# Reading a minibinder's interface with dTDP-fucosamine acetyltransferase

The starting design is an 82-residue minibinder that lays its third and fourth helices against dTDP-fucosamine acetyltransferase from Gammaproteobacteria.

Target sequence: MNNYFSQREWDSQFFERKIFALELLTPEIKSNDWPINSLITTKASSTDYLSLNIINEHCFSFVEGELVFKKNIKETSIAFTSFEAHIANHDSIEELNCIVRNLYINSRFREPWFSAQERDSFYQKWVENAVLSKFDDCCLVIKNDDDISGFVTVRIQEEEATIGLIGVALPYQGQGLGKKLLALVESYCIAKKANVIKVATQTSNISAANLYSKNGFAIADISYWFYKQV

Starting binder sequence: SSDDEEFRDMVVDAKPSKFAGLSIEELIERAVELAYKYIREGRYKDAEDLLVKFFVRYIGRMNRSHDLYVLSVLRQVQKKMQ

Backbone model:
Amino acid sequence: MNNYFSQREWDSQFFERKIFALELLTPEIKSNDWPINSLITTKASSTDYLSLNIINEHCFSFVEGELVFKKNIKETSIAFTSFEAHIANHDSIEELNCIVRNLYINSRFREPWFSAQERDSFYQKWVENAVLSKFDDCCLVIKNDDDISGFVTVRIQEEEATIGLIGVALPYQGQGLGKKLLALVESYCIAKKANVIKVATQTSNISAANLYSKNGFAIADISYWFYKQV
Amino acid sequence: SSDDEEFRDMVVDAKPSKFAGLSIEELIERAVELAYKYIREGRYKDAEDLLVKFFVRYIGRMNRSHDLYVLSVLRQVQKKMQ
Repeated sequence: MNNYFSQREWDSQFFERKIFALELLTPEIKSNDWPINSLITTKASSTDYLSLNIINEHCFSFVEGELVFKKNIKETSIAFTSFEAHIANHDSIEELNCIVRNLYINSRFREPWFSAQERDSFYQKWVENAVLSKFDDCCLVIKNDDDISGFVTVRIQEEEATIGLIGVALPYQGQGLGKKLLALVESYCIAKKANVIKVATQTSNISAANLYSKNGFAIADISYWFYKQV
Repeated sequence: SSDDEEFRDMVVDAKPSKFAGLSIEELIERAVELAYKYIREGRYKDAEDLLVKFFVRYIGRMNRSHDLYVLSVLRQVQKKMQ
């Protein structure tokens, strides 16, 4: 009916609640235009001061910042340090779900709007879908003996690769695996003829931002997530 | 053959295999031979899948010469898929 809002159908089904995006940012939205009993979400660029002012006028809550990093790729890839890598199959899903639990604490899926259980379930579903190629193309893993020590999901569209999730299992953190996972993505991108890698992280996730900055990624965009519970 | 299927399954599906102990040069030779078999059979998607997963799985064991060779065969496959 009104054109201000669109329902986020996948999110609404997954979280079993009404979730909408605010599509048309205008101060003219009247109180009876808002979807009742719904979580309204919106994201705006950090430099879009007009949109940010309108969002503030509608009394949204700030949720999280988002950094988008980009790296251009050339086929002149170099050999990497020795490590055991695999493309995950369905047998890895249970282990990956354990790794993902409590891994993404810097998230827009946070209290008070989402429980930690809802957050973890969302990222577990994401990695499961990547293993099954239902959204991301695949999930690449690094193993230490029989354990998955790190993983990264990736999808390629029209020579542009996007990292979905990247994670290092807790016992293996602090050992340079993040860099190895980025190298693994780069090798996949080269093989698939992608010429750029994109990845998003939360502005609160300084460790991830430093990882990307130190490995040839540059910030391409900064944006802010806002929620309003109606 | 059953050896070809076992090799593919090791590379693509990360299954245990008698081929796991081969040198990188032997692994490359076997992967390229299997890829060319798929090409002769018109199975370009199978050849690409094999070589992409091989390149990713073994990137940590390959030097520059290895990378360029595997990539050159993969590019031949991808050109035929266009």

On binder helix 3, Val52, Phe55 and Val56 cover the target helix spanning Leu184 to Lys192, and Glu48 forms a salt bridge with target Lys192. In the following loop, binder Ile59 meets target Phe83 and Ser187. From helix 4, Arg75 pairs with target Glu75, hydrogen-bonds to the backbone of Ile190 and Ala191, and leans on Lys193.

All structures are predicted, and each outcome reflects a computed rating of the interface, not an experiment. Every mutant is made from, and compared with, the incumbent, the best binder so far.

## Helices 3 and 4 and the loop between them

What happens when Lys53Glu, Arg57Trp and Arg75His are combined?

The mutant ranks far lower, with no reliable placement on the target. In the incumbent, Lys53 rests on target Ile87 and Arg57 hydrogen-bonds to target His86. Histidine, shorter and mostly neutral, probably cannot replace Arg75's salt bridge, though any of the three changes could be responsible.

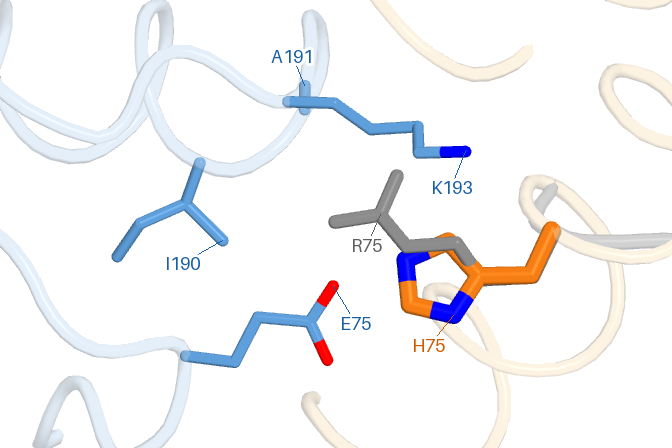
Arg75His overlaid on the earlier pose, with the old side chain gray, the new one orange, and target Glu75, Ile190, Ala191 and Lys193 blue. These views use one predicted model apiece and draw its polar contacts as dashes; the text follows the consensus of the predictions, so the two can differ.

How does Ile59Thr fare alone?

It ranks about level, so the incumbent stays. Threonine keeps the loop's contacts with target Phe83 and Ser187 and adds a hydrogen bond to Ser187. That bond may simply offset the lost hydrophobic surface.

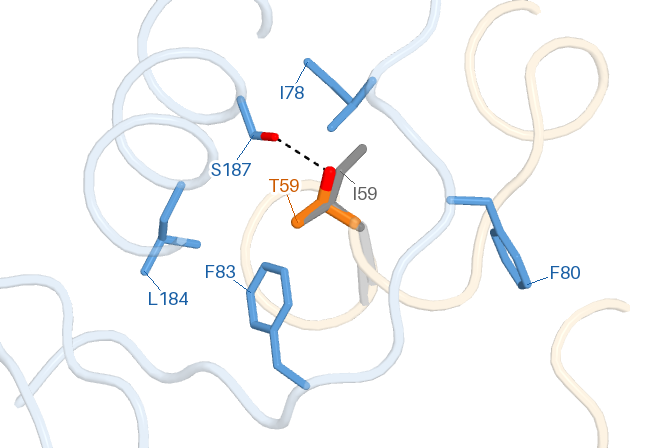
Ile59Thr among target Ile78, Phe80, Phe83, Leu184 and Ser187.

What about Gly60Ser with Met62Leu, in the same loop?

The modelled interface deteriorates sharply, leaving no dependable arrangement. Binder Gly60 only grazes target Thr81, Ser82 and Phe83, and Met62 has no consistent partner. Glycine may allow a close approach or a backbone turn that serine hinders, but the changes are not separated.

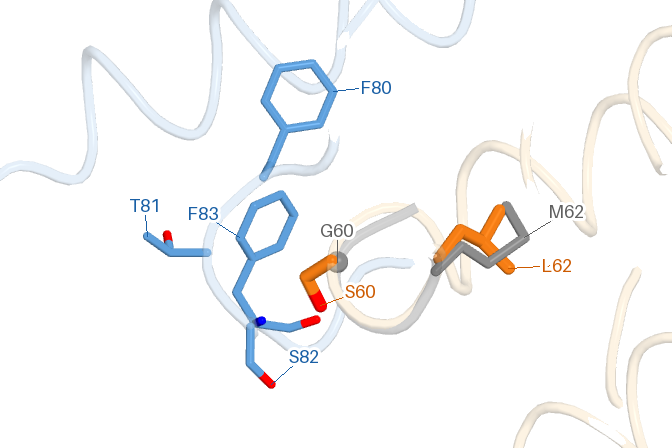
Gly60Ser and Met62Leu superimposed on the earlier pose, beside target Phe80 through Phe83.

Where do Ala14Leu, Val56Asn and Asn63Asp leave the design?

It scores far below the incumbent and cannot be placed with confidence. Binder Val56 originally sits against target Leu184 and Tyr188, whereas loop residue Ala14 just brushes target His86 and Asn63 makes no lasting contact. Putting polar asparagine on a hydrophobic patch is the likeliest cost.

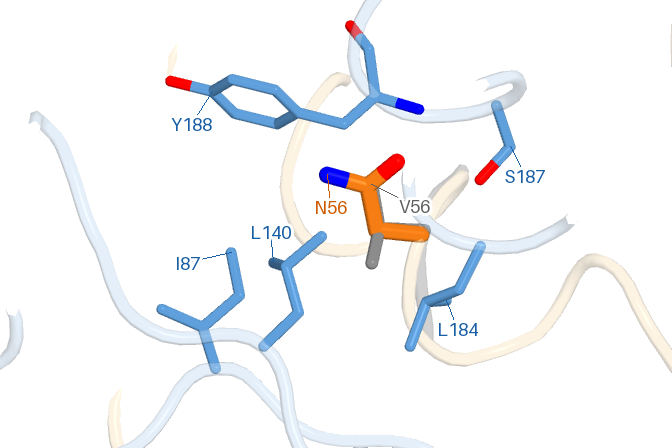
Val56Asn overlaid on the earlier pose, near target Ile87, Leu140, Leu184 and Tyr188.

How does Gly60Ser do when paired with Asp13Asn?

This mutant underperforms heavily in silico, and its position is uncertain. Asp13, on binder helix 1, makes a backbone hydrogen bond to target Asn89, which asparagine should also manage. Suspicion therefore falls on Gly60Ser, now present in two steep drops.

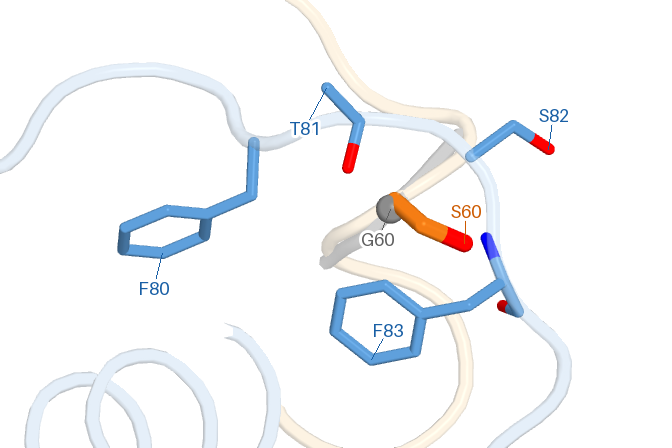
Gly60Ser set on the earlier pose, next to target Phe80 through Phe83.

What follows from Phe55Trp, Gly60Asp and Leu74Phe?

The design ranks far lower, without a trustworthy complex. In the incumbent, Phe55 lies on target Ser187 and Leu74 on target Ala191. Such small partners let the helices approach closely, so larger rings may crowd them, although losing Gly60 could also explain the result.

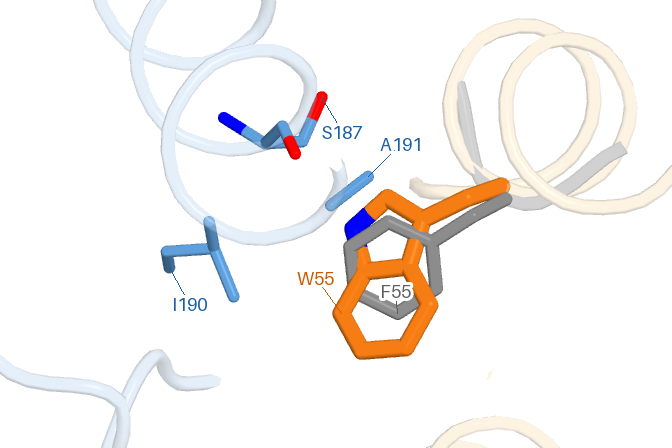
Phe55Trp on the earlier pose, facing target Ser187, Ile190 and Ala191.

And from Gly60His, Leu74Trp and Arg75His?

The mutant scores far below the incumbent, with its docking unresolved. It replaces the loop glycine, adds bulk over target Ala191 and removes the arginine that pairs with target Glu75. Each is a plausible liability, and their shares are unknown.

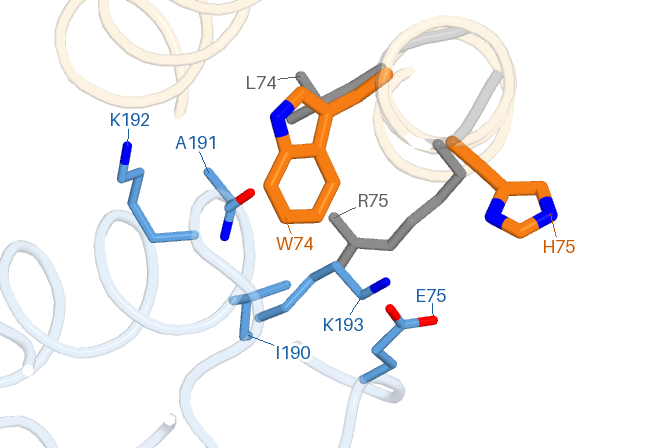
Arg75His and Leu74Trp overlaid on the earlier pose, near target Glu75 and Ile190 through Lys193.

## The target's strand and the neighboring helical face

What is the effect of Asp13Asn with Lys53Leu?

The modelled interface improves, and both changes enter the incumbent. Asn13 keeps the backbone hydrogen bond to target Asn89. Leu53 takes over lysine's contact with target Ile87, plausibly a better match for that nonpolar strand residue, though neither change is isolated. Binder Val56 also gains target Leu140, while binder Lys45 comes near the like-charged target Lys192.

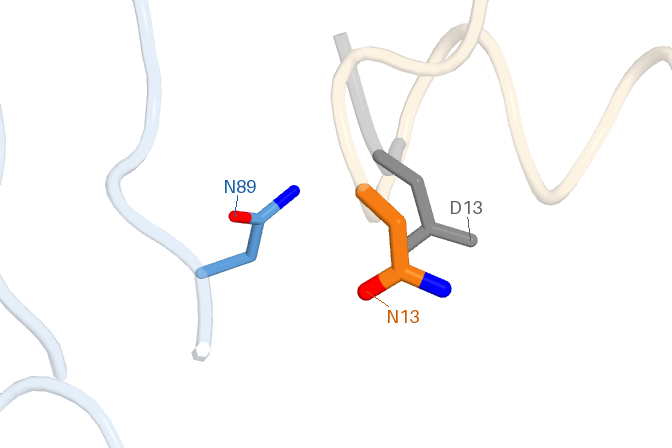
Asp13Asn beside target Asn89.

How does this incumbent respond to Leu53Phe and Leu71Ala?

The mutant ranks far lower and has no convincing placement. Leu71, on binder helix 4, covers target Glu75 and Ile190, so alanine probably leaves a gap. Phenylalanine may also fit poorly against target Ile87.

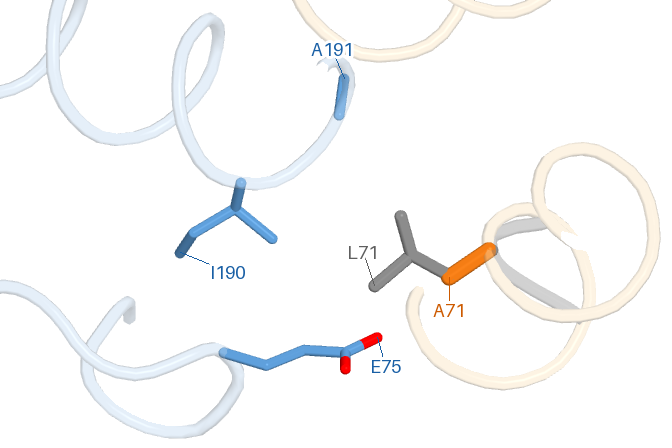
Leu71Ala on the earlier pose, opposite target Glu75, Ile190 and Ala191.

What do Glu48Gln, Val56Ile and Gln82Met do together?

The interface deteriorates greatly in the model, which settles on no clear complex. Glutamine lacks the charge for Glu48's salt bridge to target Lys192, and isoleucine may overfill Val56's space against target Leu140 and Tyr188. The binder's terminal Gln82 merely skims target Lys193 and seems less likely to matter.

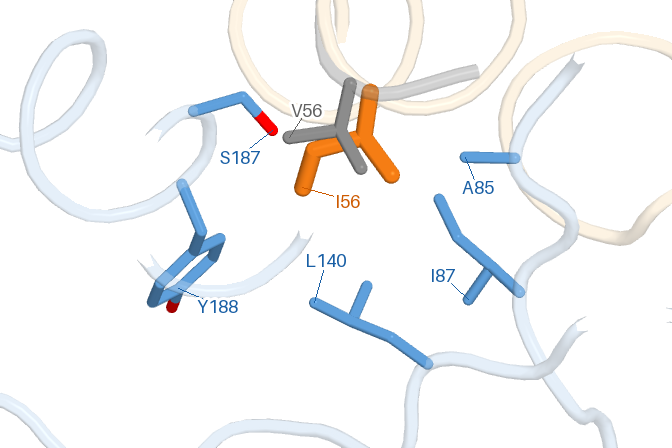
Val56Ile superimposed on the earlier pose, among target Ile87, Leu140, Ser187 and Tyr188.

Where does a mutant with Arg57Glu, Ile59Arg and Arg75Met rank?

It ranks far lower and sits differently on the target. Position 57 trades a backbone hydrogen bond with target Ala85 for a salt bridge with Lys179. Where Ile59 rests against target Ile78, arginine only grazes Ser77 and Ile78, and Met75 retains none of Arg75's contacts. The new charge pair apparently cannot repay these losses.

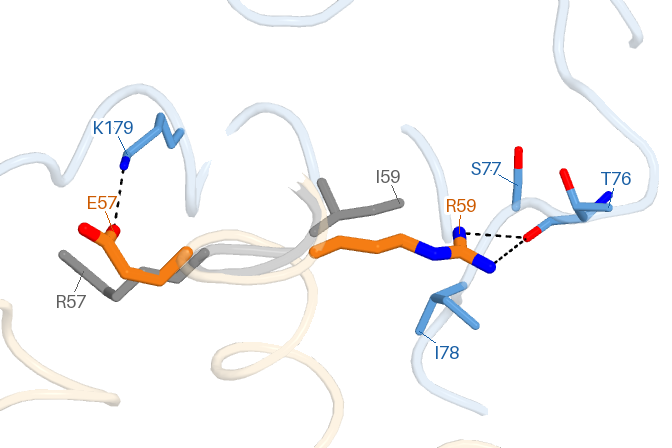
Ile59Arg and Arg57Glu near target Thr76, Ser77, Ile78 and Lys179, with the old binder overlaid on the new pose.

What does Val52Ile do by itself?

It underperforms in silico. Isoleucine meets the same target residues as valine: Tyr188, Ala191 and Lys192. Elsewhere, binder Asn13, Lys15 and Glu48 lose their polar links to target Asn89, Asp91 and Lys192, respectively, while Arg57 gains a salt bridge with target Glu84. The extra carbon may nudge the binder enough to disturb distant contacts.

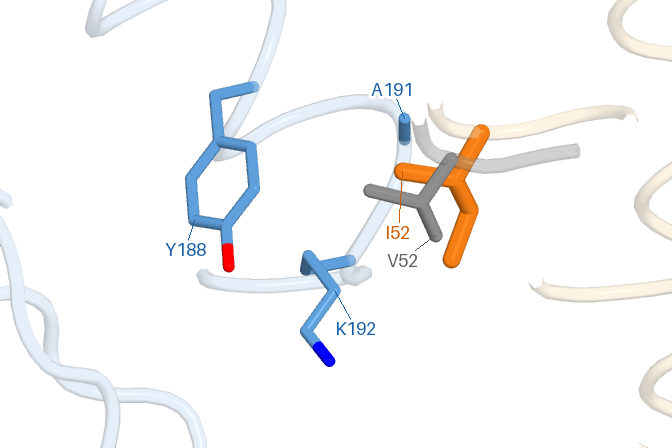
Val52Ile against target Tyr188, Ala191 and Lys192.

And Ala14Val by itself?

The ranking is essentially unchanged, and alanine stays. This loop position remains marginal, shifting from faint contact with target Ile87 and Asn89 to faint contact with His86 and Ile87. Binder Lys15 loses target Asp91 and Val56 loses target Leu140, at no evident net cost.

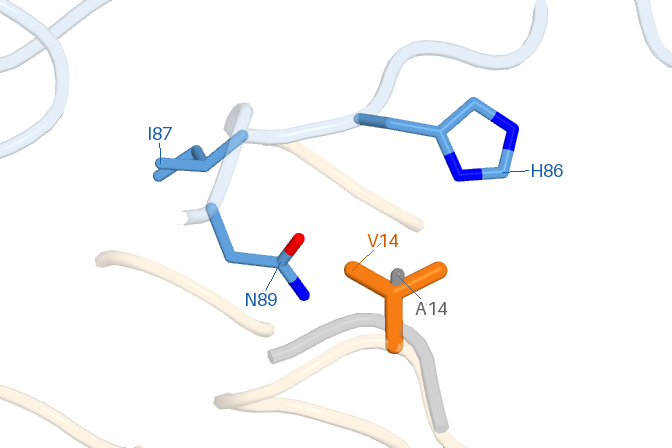
Ala14Val near target His86, Ile87 and Asn89.

How do Ala14Leu, Leu53Ala and Arg57Gln fare as a set?

The mutant outperforms the incumbent in silico and replaces it. Leu14 now rests on target His86. Ala53 retains only a light touch on target Ile87, and Gln57 gives up the backbone bond to target Ala85. Meanwhile, binder Val56 gains target His86 and Ile87, and Ile59 meets target Phe83. Smaller side chains may let helix 3 settle closer, but the credit belongs to the set.

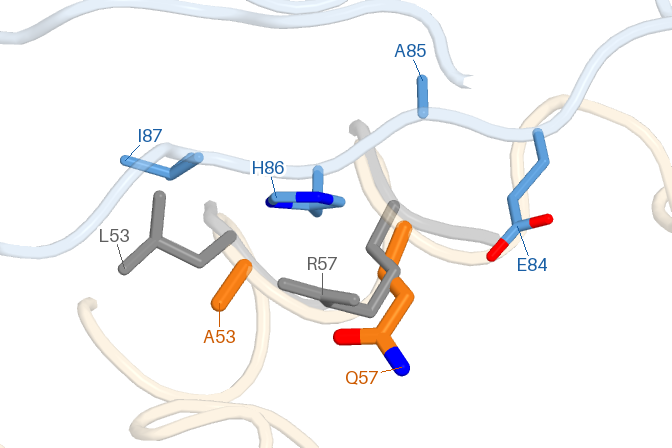
Arg57Gln and Leu53Ala alongside target Glu84 through Ile87.

## Around the target loop from Ile78 to Phe83

What comes of Ala53Met with Gly60Asp?

The mutant scores below the incumbent. Met53 reaches target His86 and Ile87, while Asp60 lies against target Thr81 and hydrogen-bonds to Ser82. Despite these and other added contacts, binder Val56 loses target His86 and Ile87, and Asn13 loses its bond to target Asn89. The larger side chains may hold the center of the interface apart.

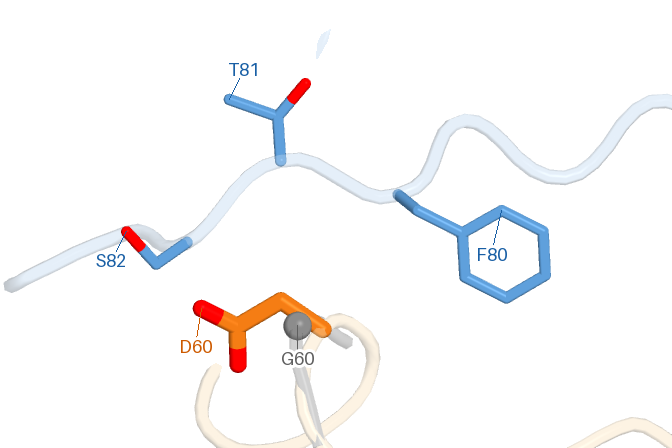
Gly60Asp beside target Phe80, Thr81 and Ser82, with the old binder superimposed on the new pose.

How does helix 4 respond to Arg64His, Leu71Trp and Arg75Glu?

The modelled interface deteriorates severely, and no reliable arrangement emerges. The incumbent's Arg64 hydrogen-bonds to the backbone of target Thr76, and its Leu71 sits on target Ile190. Both contacts are put at risk, and glutamate in place of Arg75 would be expected to repel target Glu75.

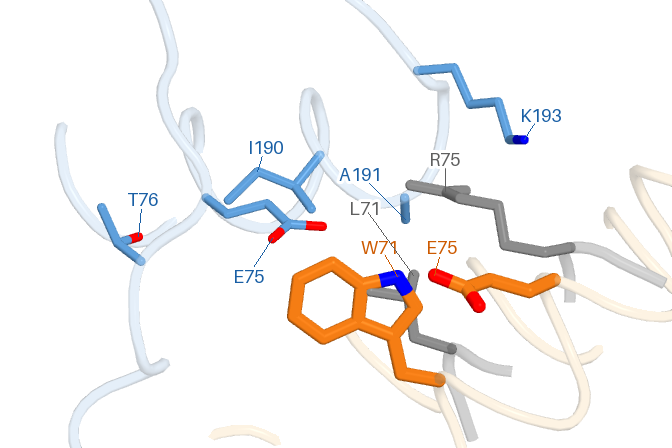
Arg75Glu and Leu71Trp with target Glu75, Thr76, Ile190, Ala191 and Lys193.

What results from Leu14Ala, Val52Ile and Phe55Ile?

This mutant ranks far lower, with its placement in doubt. It removes the leucine that meets target His86 and the ring covering target Ser187 and Ala191. Val52Ile is already unfavorable alone, and the other changes probably deepen the drop.

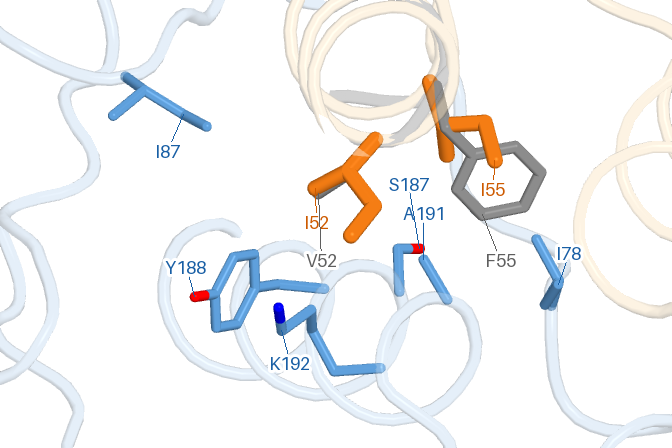
Val52Ile and Phe55Ile overlaid on the earlier pose, near target Ser187, Tyr188, Ala191 and Lys192.

What does Asp67Phe do on helix 4?

It scores above the incumbent and is carried forward. Aspartate contacts target Ile78, whereas phenylalanine reaches both Ile78 and Phe80, and its ring likely suits this hydrophobic loop better than a charge does. Binder Ile59 and Arg64 also gain contact with Phe80. The gain comes even though binder Asn13, Glu48 and Phe55 lose their links to target Asn89, Lys192 and Ser187, respectively.

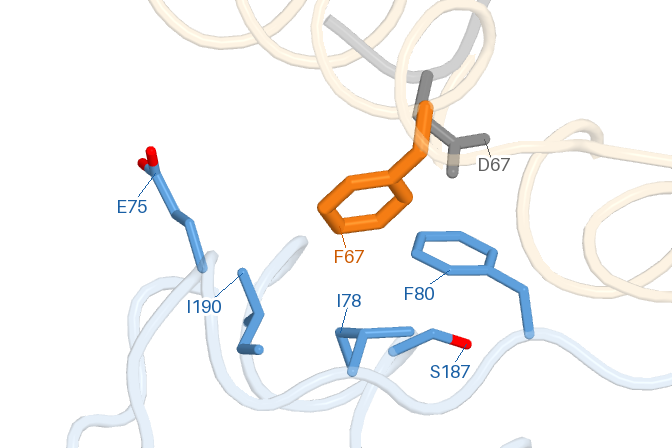
Asp67Phe with target Ile78 and Phe80, alongside Glu75, Ser187 and Ile190.

## The whole interface

The Asp67Phe mutant is the best design overall, also carrying Asp13Asn, Ala14Leu, Lys53Ala and Arg57Gln relative to the start. It ranks far higher than the starting design, and its interface is predicted with confidence.

Final binder sequence: SSDDEEFRDMVVNLKPSKFAGLSIEELIERAVELAYKYIREGRYKDAEDLLVAFFVQYIGRMNRSHFLYVLSVLRQVQKKMQ

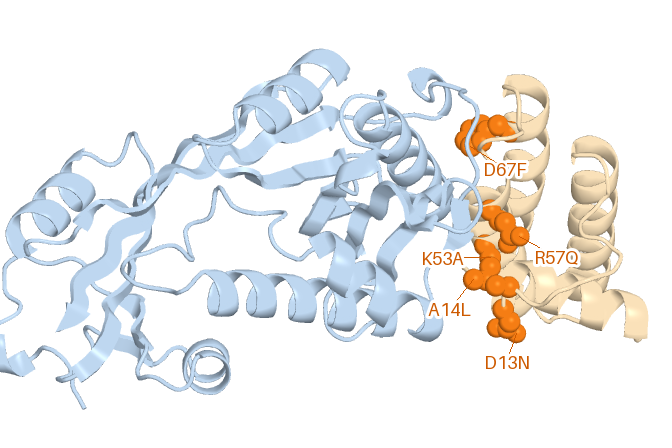
The final complex, with the target pale blue, the binder pale orange and side chains that differ from the start as orange spheres.

The predictions favor a closely fitted hydrophobic center. Binder Val52 sits on target Tyr188 and Lys192, and Val56 among target His86, Ile87, Leu140 and Tyr188. Binder Phe55 and Leu74 cover target Ala191, with Leu71 on target Ile190. At the edges, they favor Phe67 against target Ile78 and Phe80, isoleucine at 59 (threonine is tolerated in the starting design), and Leu14 against target His86 in combination with Ala53 and Gln57.

The favored polar groups reach the target's backbone: binder Arg64 bonds to Ile78, Gln78 to Ala191, and Arg75 to Ile190 and Ala191 while also pairing with target Glu75.

The clearest thing to avoid is extra bulk at binder position 52, where isoleucine alone ranks lower. Replacing Gly60, Val56, Leu71 or Arg75, or resizing Phe55 or Leu74, also looks unfavorable, although that evidence comes only from combined changes. In these models, a new contact at the edge seems to pay only when the central packing stays largely in place.